Side-chain swaps in a nanobody against 4,5-dioxygenase

Target, 4,5-dioxygenase (possibly a single domain of it): MQRIKGYHAHVYFDASTIDQARVLCEEASRLFPLKMGRVHERPVGPHPDWSCQLSFDPQYIGVVLPWLALYRKGLVIFLHPNTGDELADHTDHAIWMGAMRPLDLSVF

Starting nanobody: QLQLVETGGGLVKPGGSLRLSCVVSGFTFSEAFLAWVRQAPGKELEWVSSILVILDITYYEDSVKGRFTISTDNAKNTLYLQMSSLKPEDTAVYYCARAKKVPLKDIGKFDHWGQGTQVTVSS

Predicted starting complex, target first:
Amino acid sequence: MQRIKGYHAHVYFDASTIDQARVLCEEASRLFPLKMGRVHERPVGPHPDWSCQLSFDPQYIGVVLPWLALYRKGLVIFLHPNTGDELADHTDHAIWMGAMRPLDLSVF
Amino acid sequence: QLQLVETGGGLVKPGGSLRLSCVVSGFTFSEAFLAWVRQAPGKELEWVSSILVILDITYYEDSVKGRFTISTDNAKNTLYLQMSSLKPEDTAVYYCARAKKVPLKDIGKFDHWGQGTQVTVSS
């Protein structure tokens, strides 16, 4: 039985949208019990853009996902479960809001 | 100062209806997670229903589904519980409560409570 242990939502941005992305992530952190990661001003890991990670327990997907969909205001978001299968989580299990972006899968 | 004030309780016969109101002040209503929680005589607190106001997402305890409706009037900063098909086991003090972060059903995460309103369902 495959279990979802948590979710990551990566808010993507660039120099022109970093303030918008920071505000979105900070508001999510105030409303929901989630962990806001660093605001990266460079691509890190598999991510092709600048990004900030939001981490939350599975029970909150039903409120965090629709909130992000309504309030992202054009920002691209890459959301995936954490199942222990990192490659599948970033491919078969991926949820994209706004657009799909090419991930660097060689890091897996 | 954050306040929650319940009204609308009373005595009603089985099968009857009541609407509870909770007027809220002292915080941003649209960003709130609000709940109704009840305590029957001699019993522990029981979560009844919750709403995430900004998304209008509602939750109900199984025994009240289909009979109770939680709603809001955001312009009046008011939370409602419309109760219908009332049964004697619904007799309780009903509290409204607020959580700053979404706690789902965890009563321990609600940080502000009203004083409660009595609902009595009896022949």

The site on the target is mostly helical. One stretch runs from Ser29 through Leu31 into the loop residues Phe32 and Pro33, and another supplies Gln59, Tyr60, Gly62, Val63, Pro66, Trp67, Leu70 and Tyr71. The nanobody meets this largely nonpolar surface mainly with its CDR2 and CDR3 loops. Numbering is sequential along each chain and follows no antibody scheme.

All structures and effects on binding here are computed, and none has been checked by experiment. Each mutant is made from the parent, meaning the best design so far, and is compared with it.

1. In the starting CDR3, Lys101 hydrogen-bonds to the backbone of target Ser29 and lies against Arg30 and Leu31, while Leu104 rests on target Gln59 and Tyr60. What does K101N/L104I do? Prediction: The mutant ranks far lower, and the parent stays. The model cannot place it on the target with confidence. Asparagine may be too short to reach Ser29, or isoleucine may fit poorly, but the two effects cannot be separated.

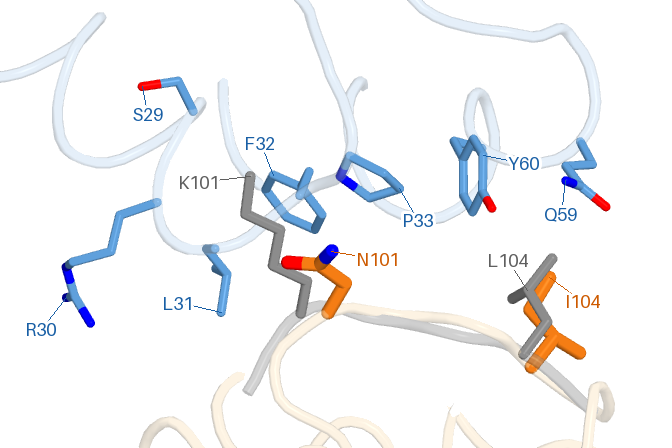
K101N/L104I near target Ser29 to Pro33, Gln59 and Tyr60, with old side chains gray, new ones orange and target residues blue. These views use one predicted model apiece and draw its polar contacts as dashes; a bond that most other predictions lack is treated as absent in the text.

2. Ile54 in CDR2 leans on target Tyr71. How does I54L compare? Prediction: It scores about level with the parent and is not adopted. Leucine also meets Tyr71, which suggests that either isomer offers the ring an adequate nonpolar surface.

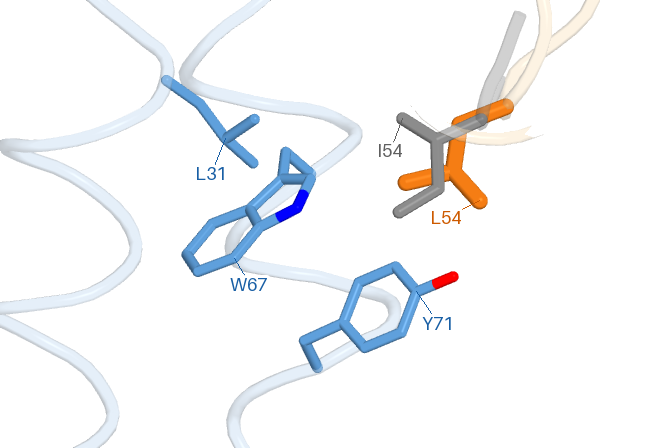
I54L beside target Leu31, Trp67 and Tyr71.

3. Next to Lys101 and its bond to target Ser29, binder Val102 makes a backbone-to-backbone hydrogen bond with target Leu31 and touches Phe32. What follows from K101N/V102I? Prediction: By the model, this mutant is much less likely to bind, and it is dropped. No reliable complex emerges. The swaps may disturb the short segment that holds CDR3 against the target's backbone, though this pair alone cannot show how much each contributes.

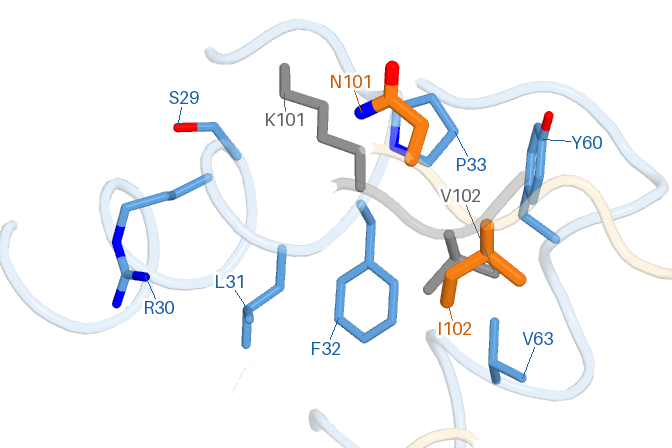
K101N/V102I with target Ser29 to Pro33, Tyr60 and Val63.

4. K101Y/L104Y puts tyrosine both where binder Lys101 meets target Ser29 to Leu31 and where binder Leu104 meets target Gln59 and Tyr60. How does it fare? Prediction: A large predicted loss leaves the parent in place. The binding position is too uncertain to read new contacts from. A broad, rigid ring may be hard to accommodate at one or both positions.

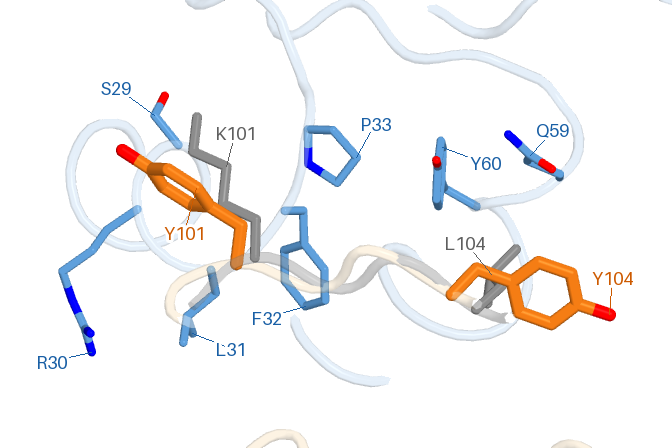
K101Y/L104Y with target Ser29 to Pro33, Gln59 and Tyr60.

5. K101F changes only the binder lysine that bonds to target Ser29 and runs along Arg30 and Leu31. Where does it rank? Prediction: It ranks far below the parent and is set aside. The model finds no convincing placement, so a swap at 101 is enough to unsettle the interface. Phenylalanine has no side-chain hydrogen-bond donor, and the position probably benefits from lysine's combination of a long, flexible chain and a donor at its tip.

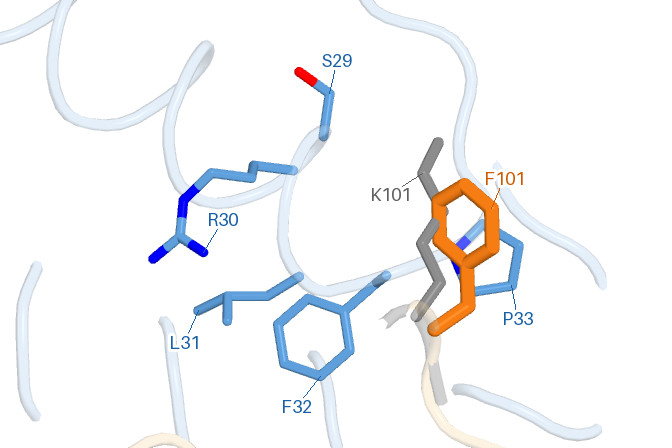
K101F beside target Ser29, Arg30, Leu31, Phe32 and Pro33.

6. Binder Val102 sits against target Phe32, with its backbone bonded to Leu31. What does V102I do by itself? Prediction: The swap is expected to hurt, so valine stays. The modeled complex is unreliable, but one plausible cause is that the extra carbon crowds a spot where the backbones approach closely. The loss is smaller than in mutant 3, implying that K101N added harm there.

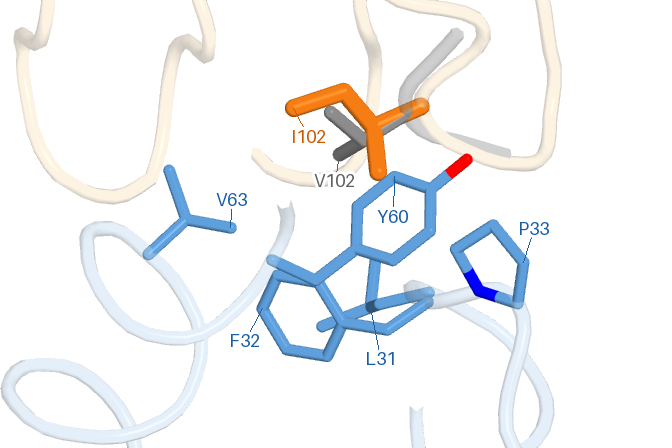
V102I among target Leu31, Phe32, Pro33, Tyr60 and Val63.

7. Leu52 in CDR2 contacts target Val63. What is the effect of L52F? Prediction: The mutant scores above the parent and takes its place. Phe52 keeps the Val63 contact and also reaches target Phe32. The larger ring seems to bridge the two stretches of the site, burying more nonpolar surface beside an aromatic partner.

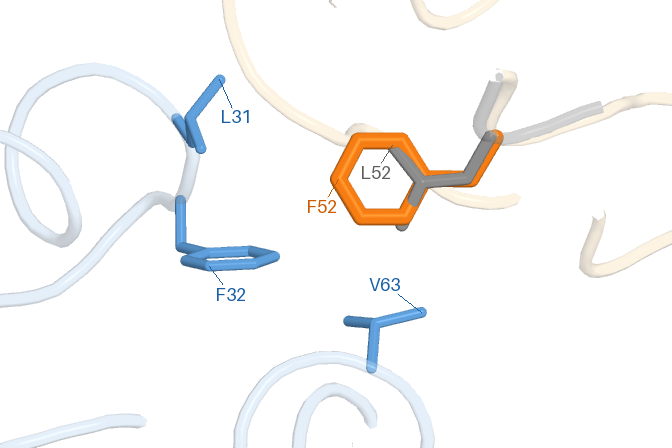
L52F with target Leu31, Phe32 and Val63.

8. Binder Phe52 now touches target Phe32 and Val63, and Tyr59, also in CDR2, just grazes Val63. How does F52L/Y59I compare? Prediction: It ranks lower, so Phe52 and Tyr59 are retained. Leu52 touches only Phe32 in this model, and Ile59 makes no consistent contact with the target. Undoing the previous gain probably explains some of the loss, while the share due to Y59I is unknown.

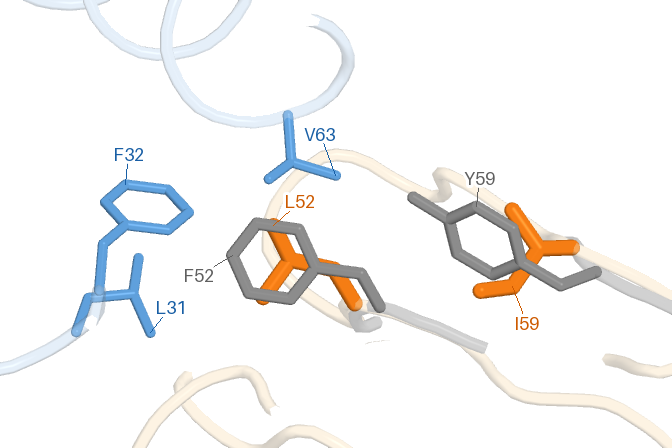
F52L/Y59I with target Leu31, Phe32 and Val63.

9. Binder Leu104 lies against target Gln59 and Tyr60. What happens with L104K? Prediction: The model makes binding much less likely, and the parent keeps its leucine. No trustworthy arrangement of the two proteins is found. A likely reason is that lysine trades a compact nonpolar contact with the tyrosine for a charge that is costly to shield from water.

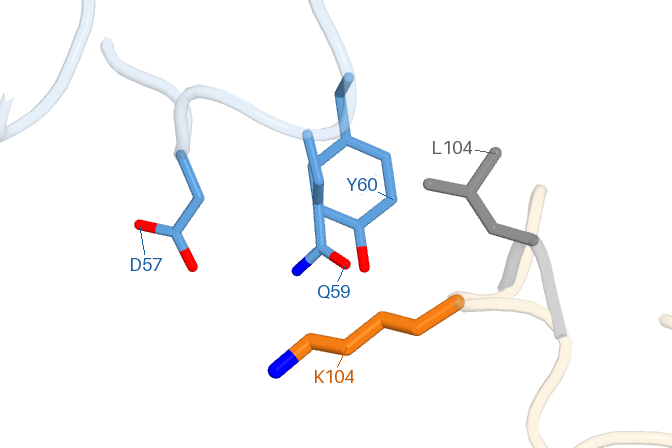
L104K near target Asp57, Gln59 and Tyr60.

10. Ile57 in CDR2 lightly brushes target Gly62, Val63 and Pro66. What does I57K bring? Prediction: It brings a predicted loss and is not kept. Lys57 settles against Val63, while binder Leu55 gains contact with Val63 and loses target Trp67. These target residues offer no opposite charge for lysine, and the rearranged packing may cost more than it returns.

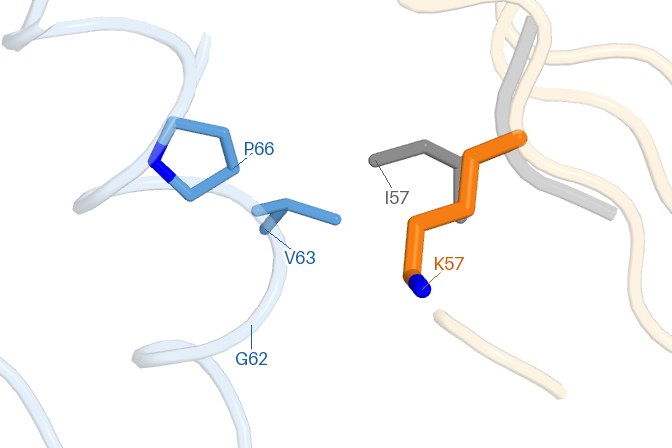
I57K beside target Gly62, Val63 and Pro66.

11. Pro103 in CDR3 has no lasting contact with the target. How does P103F fare? Prediction: The swap is expected to help, and this mutant becomes the parent, carrying Phe52 and Phe103. The new ring rests on target Pro33, and binder Val102 now also reaches target Val63. Aromatic rings often stack well on proline, and freeing the binder's backbone from its own proline may let the loop sit closer.

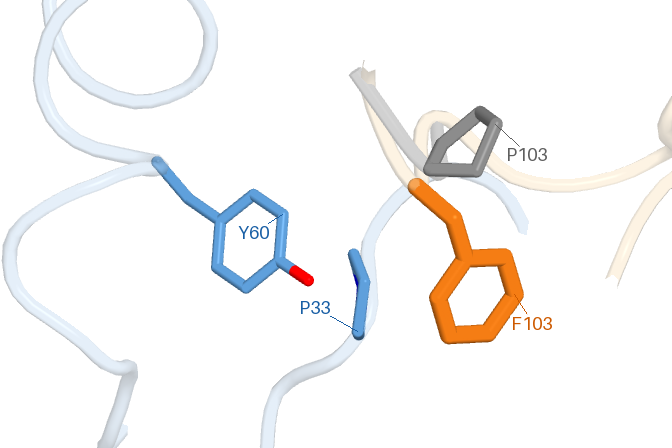
P103F with target Pro33 and Tyr60.

12. In this parent, binder Tyr59 contacts target Val63, and binder Lys101 bonds to target Ser29 while touching Arg30, Leu31 and Phe32. What comes of Y59K/K101D? Prediction: The pair scores far below the parent and is discarded. The model settles on no dependable complex. Aspartate is short and cannot donate lysine's hydrogen bond, which fits the other losses involving 101, but a new charge near Val63 could also contribute.

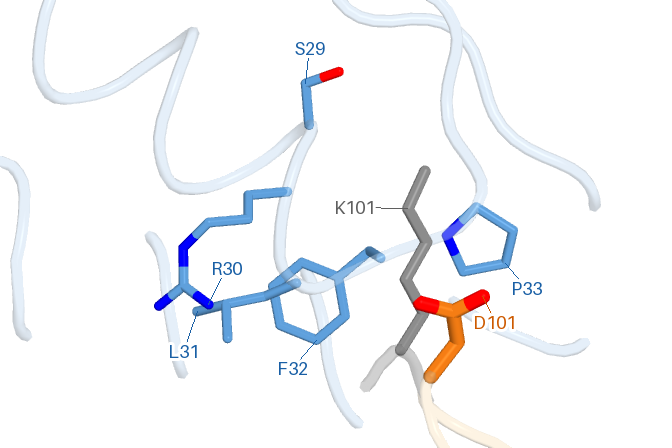
The K101D swap beside target Ser29 to Pro33.

13. Binder Ile54 now touches target Leu31 as well as Tyr71. Where does I54F rank? Prediction: It ranks lower, and the parent is unchanged. Phe54 keeps Tyr71 but exchanges Leu31 for target Trp67. Leucine was tolerated here with only the Tyr71 contact, so the ring's bulk or shape is a likelier cause than the missing Leu31 contact.

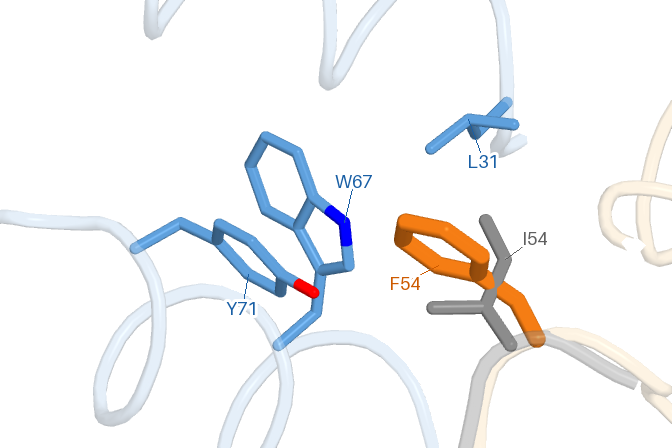
I54F among target Leu31, Trp67 and Tyr71.

14. Binder Phe52 sits against target Phe32, Val63 and Trp67 in the current parent. What does F52W do? Prediction: The predicted loss is large, and Phe52 stays. Tryptophan touches the same residues, and binder Leu55 even picks up target Leu70, so the contacts do not explain the result. Perhaps a space that phenylalanine fills better than leucine is too tight for an indole.

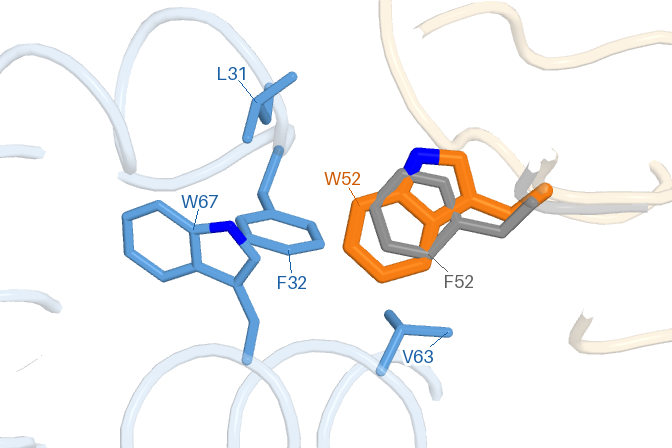
F52W with target Leu31, Phe32, Val63 and Trp67.

15. Binder Val102 holds its backbone bond to target Leu31 and contacts Phe32 and Val63. How does V102Y compare? Prediction: This swap is expected to hurt badly and is not carried forward. Tyr102 keeps those interactions and adds target Tyr60, but binder Leu104 loses its own contact with Tyr60. The ring appears to displace its neighbor, and together with V102I this suggests little room beyond valine.

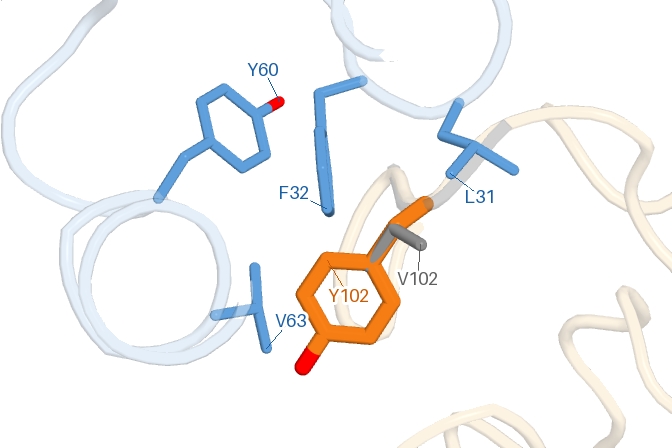
V102Y among target Leu31, Phe32, Tyr60 and Val63.

16. Glu31 in CDR1 forms a salt bridge with target Arg30, and binder Ile54 touches target Leu31 and Tyr71. What is the effect of E31T/I54L? Prediction: The mutant is more likely to bind, by the model, and becomes the parent. Thr31 only skims Arg30 and Leu31, Leu54 contacts Tyr71, and binder Phe52 loses target Val63, so the contacts do not account for the gain. I54L was neutral in an earlier parent, which points tentatively to E31T, although that swap was never made alone. Glu31 lay near target Glu27 in the starting model, and removing that repulsion may outweigh the salt bridge.

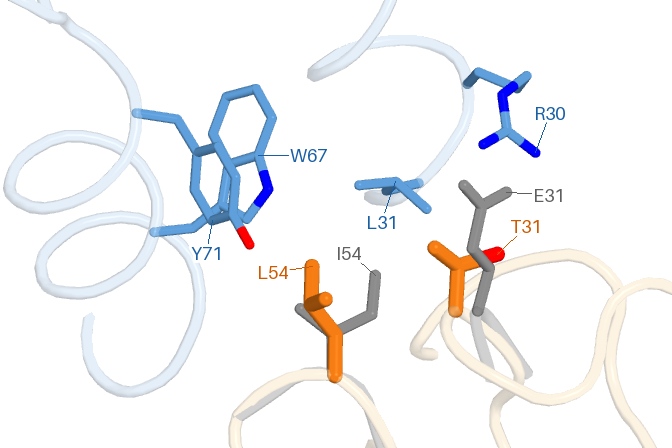
E31T/I54L with target Arg30, Leu31, Trp67 and Tyr71.

The best design overall carries E31T/L52F/I54L/P103F. It ranks far above the starting nanobody, and its interface is modeled with confidence.

Final nanobody: QLQLVETGGGLVKPGGSLRLSCVVSGFTFSTAFLAWVRQAPGKELEWVSSIFVLLDITYYEDSVKGRFTISTDNAKNTLYLQMSSLKPEDTAVYYCARAKKVFLKDIGKFDHWGQGTQVTVSS

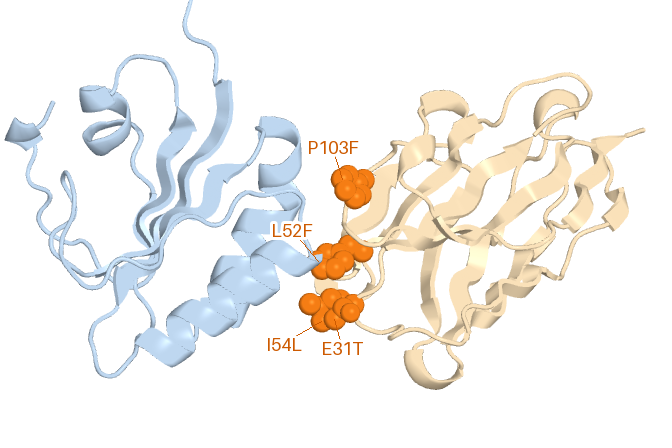
The whole final complex, with the target pale blue, the binder pale orange and the side chains that differ from the start as orange spheres.

For this target, the predictions favor a binder that hydrogen-bonds to the backbone of Ser29 and Leu31 and covers the nearby nonpolar surface with side chains of closely matched size. In CDR3, that means a long, flexible donor, Lys101, for target Ser29, and a small Val102 where the binder's backbone pairs with target Leu31. It also means an aromatic Phe103 on target Pro33 and an aliphatic Leu104 against target Gln59 and Tyr60.

In CDR2, the models prefer phenylalanine at 52, against target Phe32, to either leucine or tryptophan. Leucine or isoleucine suits position 54 beside target Tyr71, while binder Leu55 covers target Pro66 and Trp67 and binder Ile57 meets target Val63. A neutral threonine at CDR1 position 31 may help, on weaker evidence.

The predictions argue against replacing Lys101, putting lysine at the nonpolar positions 57 and 104, enlarging Val102, or placing phenylalanine at 54. Extra contact alone is a poor guide: the rings that bring predicted gains reach new target surface while the existing contacts stay in place, and even that does not rescue tryptophan at 52.